# Fitting a nanobody to a short-chain dehydrogenase

A protein surface that mixes opposite charges with nonpolar patches poses a chemical problem: a binder must cover the nonpolar groups while giving a partner to each polar group it removes from water. One such site, on a short-chain dehydrogenase from Actinomycetes, was the target of a nanobody (VHH) design.

Target sequence: MELEGARVLVAGATGVLGGELAGAFARAGCRVALTGRDEGRLRELAESLGGVPAGAVGAVDAEALRRAVDAAAEGLGGLDVVVVAWGVVAFGPAAEADDAVTEELFAVNTLAPMSLVRAALPHLADGGAVVLLSAIVADAPTLQMAEYSASKAALSAWAGVLRRELRPRSITVLDVKPPHMDTGLVDRALAGDPPRLPRGHDRSEVVEAVLEGIREGGREIVLDAGTKRLVRR

Starting nanobody: DVQLVESGGGVVQPGGSLRLSCVASGYSVSDLAIGWYRQAPGKEREKVAHIFTTGGTDYADSAKGRFTISRDESKNTVYLQMNSLRPEDTAAYYCRAIDAFSDRLYWGQGTLVTVSS

Predicted starting complex, target first:
Amino acid sequence: MELEGARVLVAGATGVLGGELAGAFARAGCRVALTGRDEGRLRELAESLGGVPAGAVGAVDAEALRRAVDAAAEGLGGLDVVVVAWGVVAFGPAAEADDAVTEELFAVNTLAPMSLVRAALPHLADGGAVVLLSAIVADAPTLQMAEYSASKAALSAWAGVLRRELRPRSITVLDVKPPHMDTGLVDRALAGDPPRLPRGHDRSEVVEAVLEGIREGGREIVLDAGTKRLVRR
Amino acid sequence: DVQLVESGGGVVQPGGSLRLSCVASGYSVSDLAIGWYRQAPGKEREKVAHIFTTGGTDYADSAKGRFTISRDESKNTVYLQMNSLRPEDTAAYYCRAIDAFSDRLYWGQGTLVTVSS
Repeated sequence: MELEGARVLVAGATGVLGGELAGAFARAGCRVALTGRDEGRLRELAESLGGVPAGAVGAVDAEALRRAVDAAAEGLGGLDVVVVAWGVVAFGPAAEADDAVTEELFAVNTLAPMSLVRAALPHLADGGAVVLLSAIVADAPTLQMAEYSASKAALSAWAGVLRRELRPRSITVLDVKPPHMDTGLVDRALAGDPPRLPRGHDRSEVVEAVLEGIREGGREIVLDAGTKRLVRR
Repeated sequence: DVQLVESGGGVVQPGGSLRLSCVASGYSVSDLAIGWYRQAPGKEREKVAHIFTTGGTDYADSAKGRFTISRDESKNTVYLQMNSLRPEDTAAYYCRAIDAFSDRLYWGQGTLVTVSS
């Protein structure tokens, strides 16, 4: 789809990747609305983008997410693109996982994105796009990250079925599966310590791949193991 | 922005009890993953307990059975009830909050707990 004039909601906009995506959409001529929890940071980001609409979300429950989406859609006069750009991580052996940590990972990484997308679909124009941030571990589950990998794999599986359901509306469902990036995610682990991680992948490549995936269509953005570059498929 | 203010620290004898409070501003405590960490002199900061947005809790092994984390939404406060205190519980105690939507980690200034006879 054409990005110029597209109405884009970026959820998780006050995060590192979410903020960079919001900036890239604005530079591409999109009409951007922002949502996140930190009112001060939302205000700063909105001002830096020329005073775009922003609405704070007070809670992660489905009703709070729906109200935030409805407000953003009203401010834009509908939606062409919705982006979900948040997440949490935890580490440790699967056999020793705390059930409370696992429940929080699924609540944040899996269920909240599902609820936000369901709230957005009534506002989303035919030919639009849904962008979900999963992770490389959705396809390549990793030792010491069993619960995190499972939460992201669940989101990717759901996205795959949603893509088929939305085909009659010509809506793209883009599942973005980046490798490790330097976003501070591992420093905010709910539990456990990160393993040694390589230098984070270039976030600008991820941002560019997302914009191209919306323009040209596609199902997934994945790391090609041979080239170490992101590919759209 | 989230601000976290801890209180309730003090000096107590072994076997005693204290209740720590972490008062949050800027957001509801039910919207954040909030926990208590502690740092003894010369040691690294370590987890004590968390309460998650789901209401689920986890505890460090050293805290299980002795400490209870809870929250009171009406006061926008998270508590750590510490019972059966031991000299090795002596530390500065910090409240920590995670906001997954903002990629932010918030810390309080700390409150000192001293367990000595």

Residues are numbered sequentially along each chain, not by an antibody scheme. Every structure and every verdict on binding here came from computation rather than experiment.

In the starting model, the binder's CDR1 loop lay against target Arg37, CDR2 met the helix bearing target Glu104, and CDR3 reached target Thr14, Trp86 and Arg188. Each mutant was made from and compared with the reference, the best design so far.

## Ser102Ala and Arg104Ile

Applied to the reference, Ser102Ala and Arg104Ile in CDR3 were predicted to disfavor binding. Alanine lacked the hydroxyl that had bonded to target Thr14, and the backbone of binder Phe101 also lost its hydrogen bond to that residue. Isoleucine removed a positive charge beside target Arg41 and touched both it and Asp38. The lost bonds may have outweighed this relief, but neither substitution was tested alone.

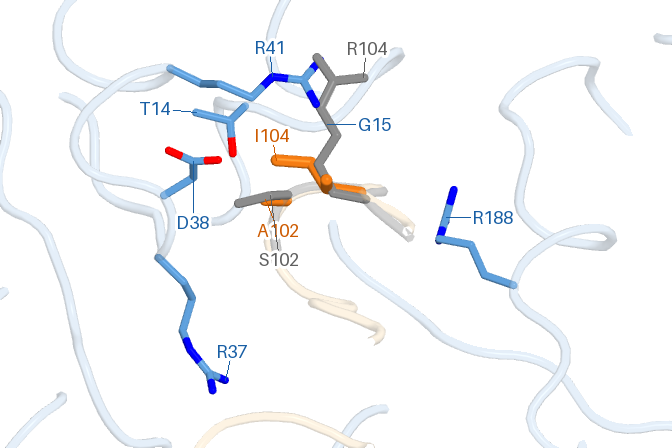
Ser102Ala and Arg104Ile near target Thr14, Asp38 and Arg41, with old side chains gray, new ones orange and target residues blue. In every panel, a dashed line is a polar contact in that particular model; the text counts only contacts that most of the models share.

## Asp103Ser

With Asp103Ser in CDR3, predicted binding fell below that of the reference. The aspartate had formed a salt bridge with target Arg188 and a hydrogen bond to the backbone of target Val16. Serine still hydrogen-bonded to the arginine but lost both those interactions, and binder Phe101 lost its bond to target Thr14. This position appeared to suit a carboxylate, which can serve both partners at once.

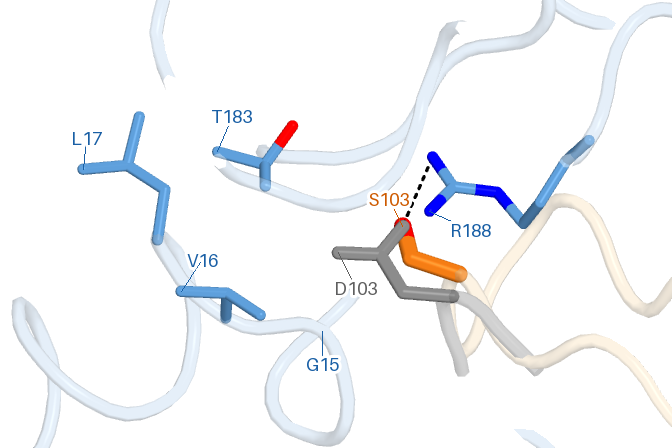
Asp103Ser beside target Gly15, Val16 and Arg188.

## Asp58Ala and Ser102Asp

Our model estimated that Asp58Ala with Ser102Asp left binding about unchanged. In CDR2, alanine removed a negative charge near target Asp98. Binder Asp102 kept the hydrogen bond to target Thr14 and added bonds to the backbone of target Arg37 and Asp38, although binder Phe101 lost its backbone bond. The effects may have cancelled, or both may have been small. The starting design remained the reference.

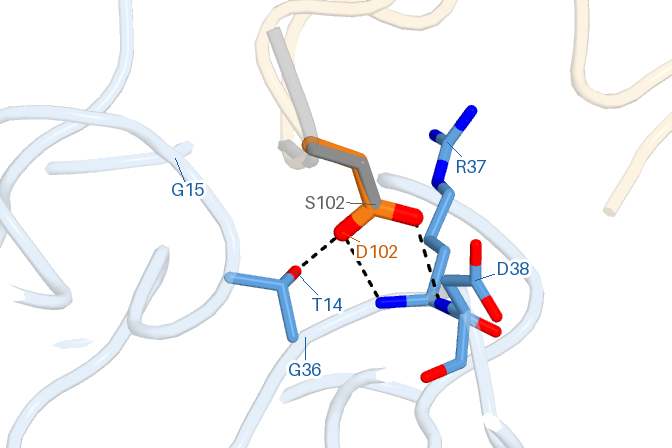
Ser102Asp beside target Thr14, Arg37 and Asp38.

## Leu32Ile and Arg104Phe

Introduced into the reference, Leu32Ile and Arg104Phe were computed to disfavor binding. In CDR1, either side chain at position 32 only grazed target Arg37. Phenylalanine kept contact with target Arg41 without repelling it, but hydrogen bonds disappeared between binder Arg96 and target Ala189, and between binder Ser102 and target Thr14. These indirect losses may explain the decline.

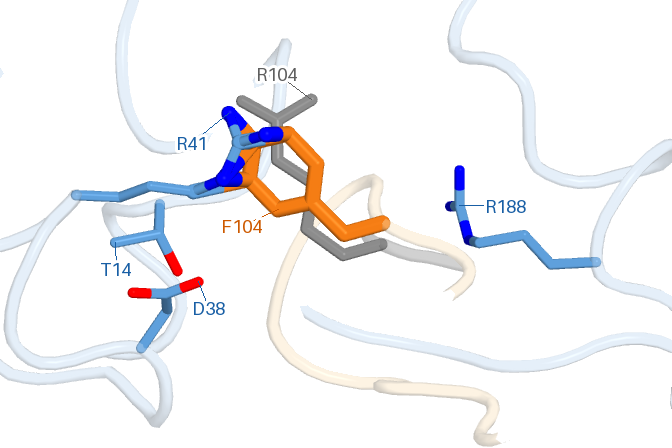
Arg104Phe near target Asp38 and Arg41.

## Phe52Asn

With Phe52Asn, the design ranked far below the reference in predicted binding. The CDR2 ring had rested against target Ala100, Val101, Glu104 and Leu190. The mutant could not be placed reliably on the target, so its contacts were unknown. A small polar amide was probably a poor cover for this largely nonpolar patch.

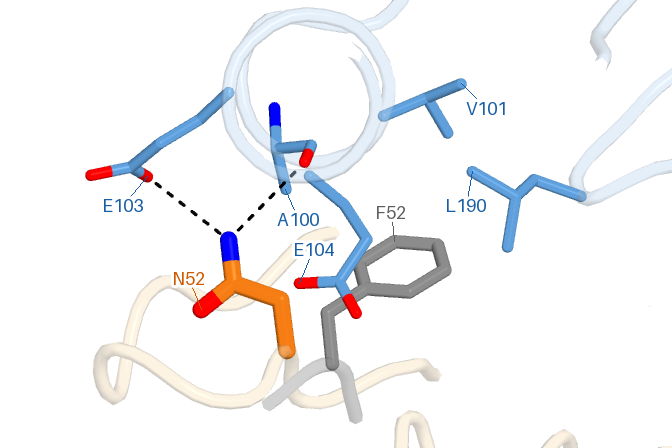
Phe52Asn among target Ala100, Val101, Glu104 and Leu190.

## Gly56Val and Phe101Leu

Our model estimated that Gly56Val with Phe101Leu greatly diminished binding. The CDR2 glycine had scarcely reached target Ala100, while the CDR3 phenylalanine had lain against target Arg37 and Trp86. No dependable complex emerged, so the contacts could not show whether one substitution or the combination was responsible.

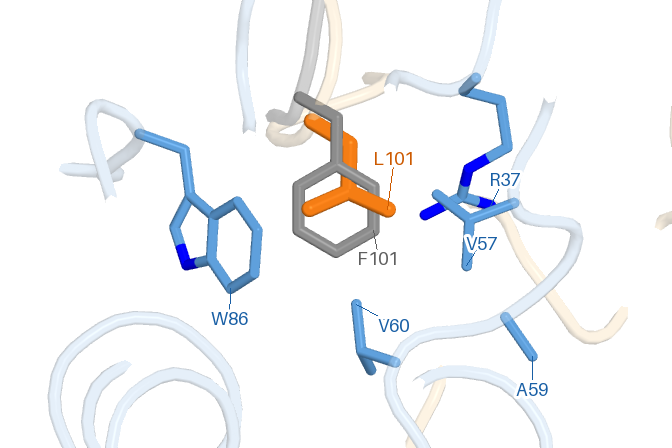
Phe101Leu near target Arg37, Val60 and Trp86.

## Ser102Arg

Applied to the reference, Ser102Arg was predicted to weaken binding. Arginine gained a salt bridge with target Asp38 but gave up the hydrogen bond to target Thr14, and binder Arg104 lost contact with target Arg41. The new ion pair apparently did not repay those losses.

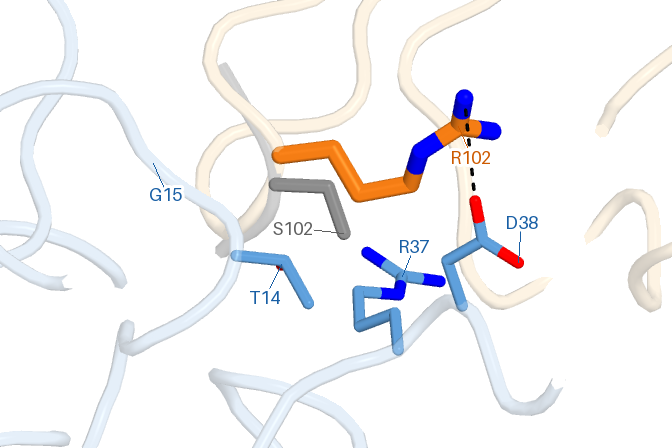
Ser102Arg beside target Thr14 and Asp38.

## Gly56Arg and Ser102Asp

With Gly56Arg and Ser102Asp, the design ranked above the reference in predicted binding. Binder Arg56 reached where glycine could not, lying along target Ala100 and forming a salt bridge with target Glu103. Binder Asp102 again bonded to target Thr14 and the backbone of Arg37 and Asp38, despite the latter's like charge, and binder Arg96 gained a bond to the backbone of target Asp187.

Since Ser102Asp had been neutral alongside Asp58Ala, the difference plausibly came from adding Arg56, keeping Asp58, or both. The double mutant became the reference.

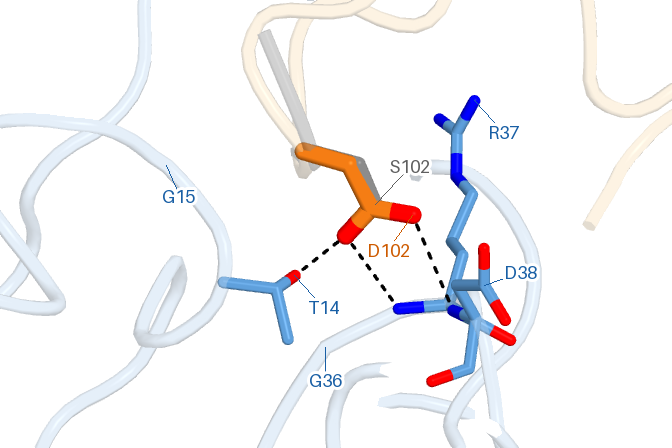
Ser102Asp with target Thr14, Gly36, Arg37 and Asp38.

## Asp58Leu

The calculation indicated that Asp58Leu diminished binding. Leucine replaced a like-charge pairing with packing against target Asp98, and binder Lys47 gained a hydrogen bond to the backbone of target Leu190. These seemingly helpful contacts did not explain the result.

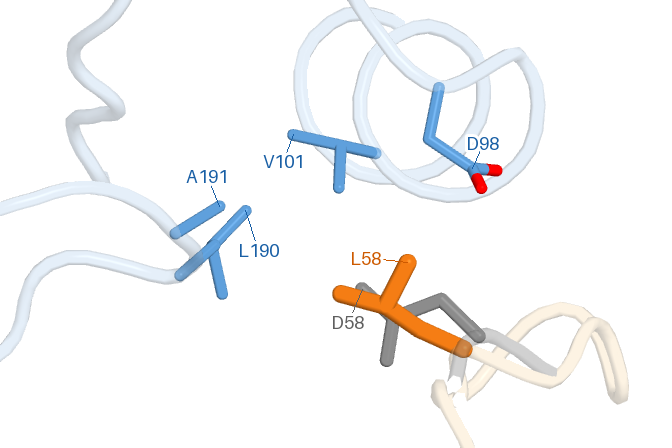
Asp58Leu near target Asp98, Val101 and Leu190.

## Thr54Lys and Phe101Ala

Made in the reference, Thr54Lys and Phe101Ala were predicted to disfavor binding strongly. The backbone of Thr54 in CDR2 had bonded to target Glu104, and binder Phe101 had sat among target Gly12, Gly36, Arg37, Val57 and Trp86. The mutant yielded no trustworthy binding geometry. Alanine may have left that pocket underfilled, although the long, charged lysine could also have contributed.

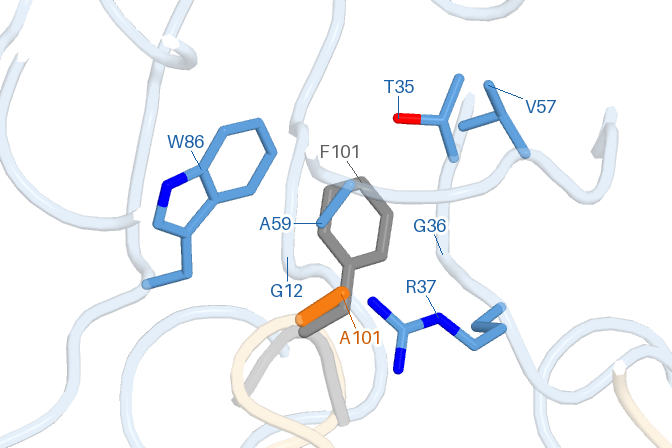
Phe101Ala among target Gly12, Arg37, Val57 and Trp86.

## Asp102Arg and Asp103Pro

With Asp102Arg and Asp103Pro, expected binding dropped far below that of the reference. The two aspartates had tied CDR3 to target Thr14, Arg188 and nearby backbone groups, and without them the binder's position was uncertain. Arginine reversed one charge, while proline removed the other and restricted the backbone, so either could have disrupted this network.

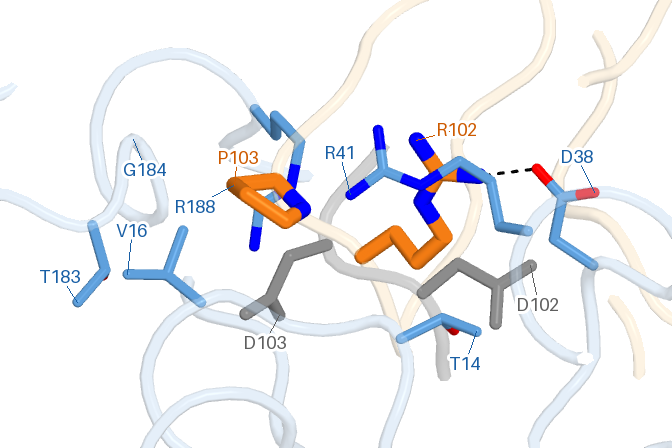
Asp102Arg and Asp103Pro near target Thr14, Val16, Asp38 and Arg188.

## Phe101Leu and Leu105Gln

Our model estimated that Phe101Leu with Leu105Gln boosted binding. Binder Leu101 kept contact with target Arg37 and Trp86 and exchanged target Gly12, Gly36 and Val57 for Val60. Further along CDR3, Gln105 still lay against target Arg188, and its amide allowed a new hydrogen bond to the backbone of target Asp187. Binder Tyr27 also gained a bond to target Asp38.

Both substitutions were carried forward. The earlier setback involving Phe101Leu therefore probably reflected Gly56Val or the different surrounding sequence.

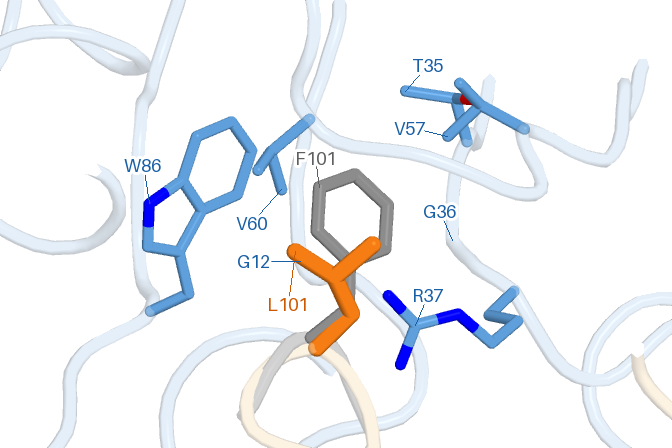
Phe101Leu among target Gly36, Arg37, Val60 and Trp86.

## Asp58Ala and Leu101Phe

Applied to this reference, Asp58Ala and Leu101Phe were computed to disfavor binding. Alanine nearly lost contact with target Asp98. Phenylalanine touched the same target residues as leucine, but binder Tyr27 lost its bond to target Asp38 and binder Leu32 its packing against target Arg37. Either substitution could have been responsible, although the result fitted the pattern that no mutant lacking binder Asp58 had improved.

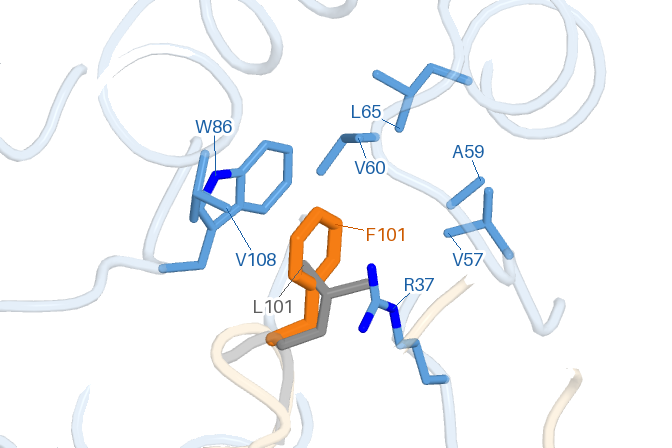
Leu101Phe near target Arg37, Val60 and Trp86.

## Ala100Trp

With Ala100Trp in CDR3, the design rose above the reference in predicted binding. The binder's alanine had made only glancing contacts, whereas tryptophan packed against target Val60, Trp86, Val88 and Val108. Its large indole ring probably filled vacant nonpolar space, outweighing the contact that binder Leu101 lost with target Val60. The substitution was kept.

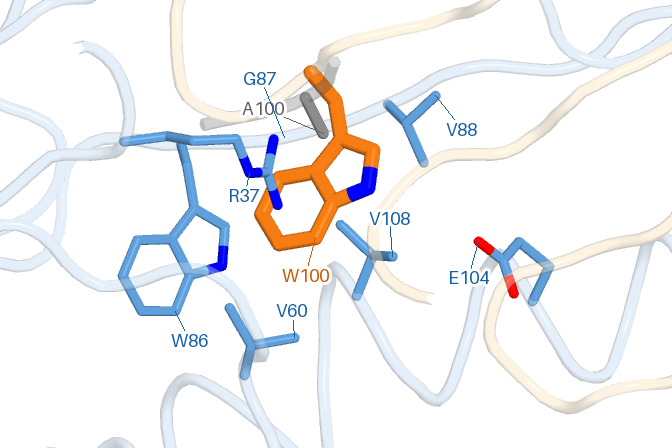
Ala100Trp among target Val60, Trp86, Val88 and Val108.

## The resulting design and its interface

The best design combined Gly56Arg, Ala100Trp, Phe101Leu, Ser102Asp and Leu105Gln. It ranked far above the starting nanobody in predicted binding, with a confidently modelled interface.

Final nanobody: DVQLVESGGGVVQPGGSLRLSCVASGYSVSDLAIGWYRQAPGKEREKVAHIFTTGRTDYADSAKGRFTISRDESKNTVYLQMNSLRPEDTAAYYCRAIDWLDDRQYWGQGTLVTVSS

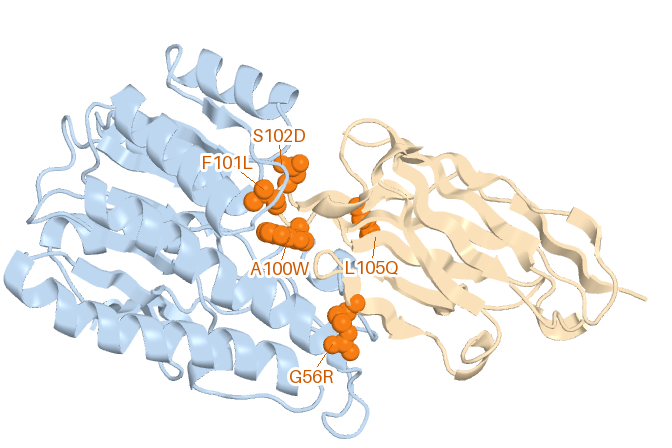
The final complex, with the target pale blue, the binder pale orange and side chains that differ from the start as orange spheres.

The predictions favored a CDR3 with nonpolar side chains followed by acidic ones. Binder Trp100, the only gain isolated by a single substitution, and Leu101 covered the region around target Trp86. Binder Asp102 and Asp103 engaged target Thr14, Arg188 and backbone groups, with binder Gln105 adding a hydrogen bond nearby. In CDR2, the favored arrangement was an aromatic ring at 52, an arginine at 56 facing target Glu103, and the original hydrogen bonds from Thr53 and Thr54 to target Glu104.

The predictions argued against a small polar residue at binder position 52, arginine at 102 and loss of the carboxylate at 103, and less certainly against alanine at 101. They also gave no support to removing a charge merely because a like charge lay nearby: no mutant that replaced binder Asp58 or Arg104 surpassed its reference.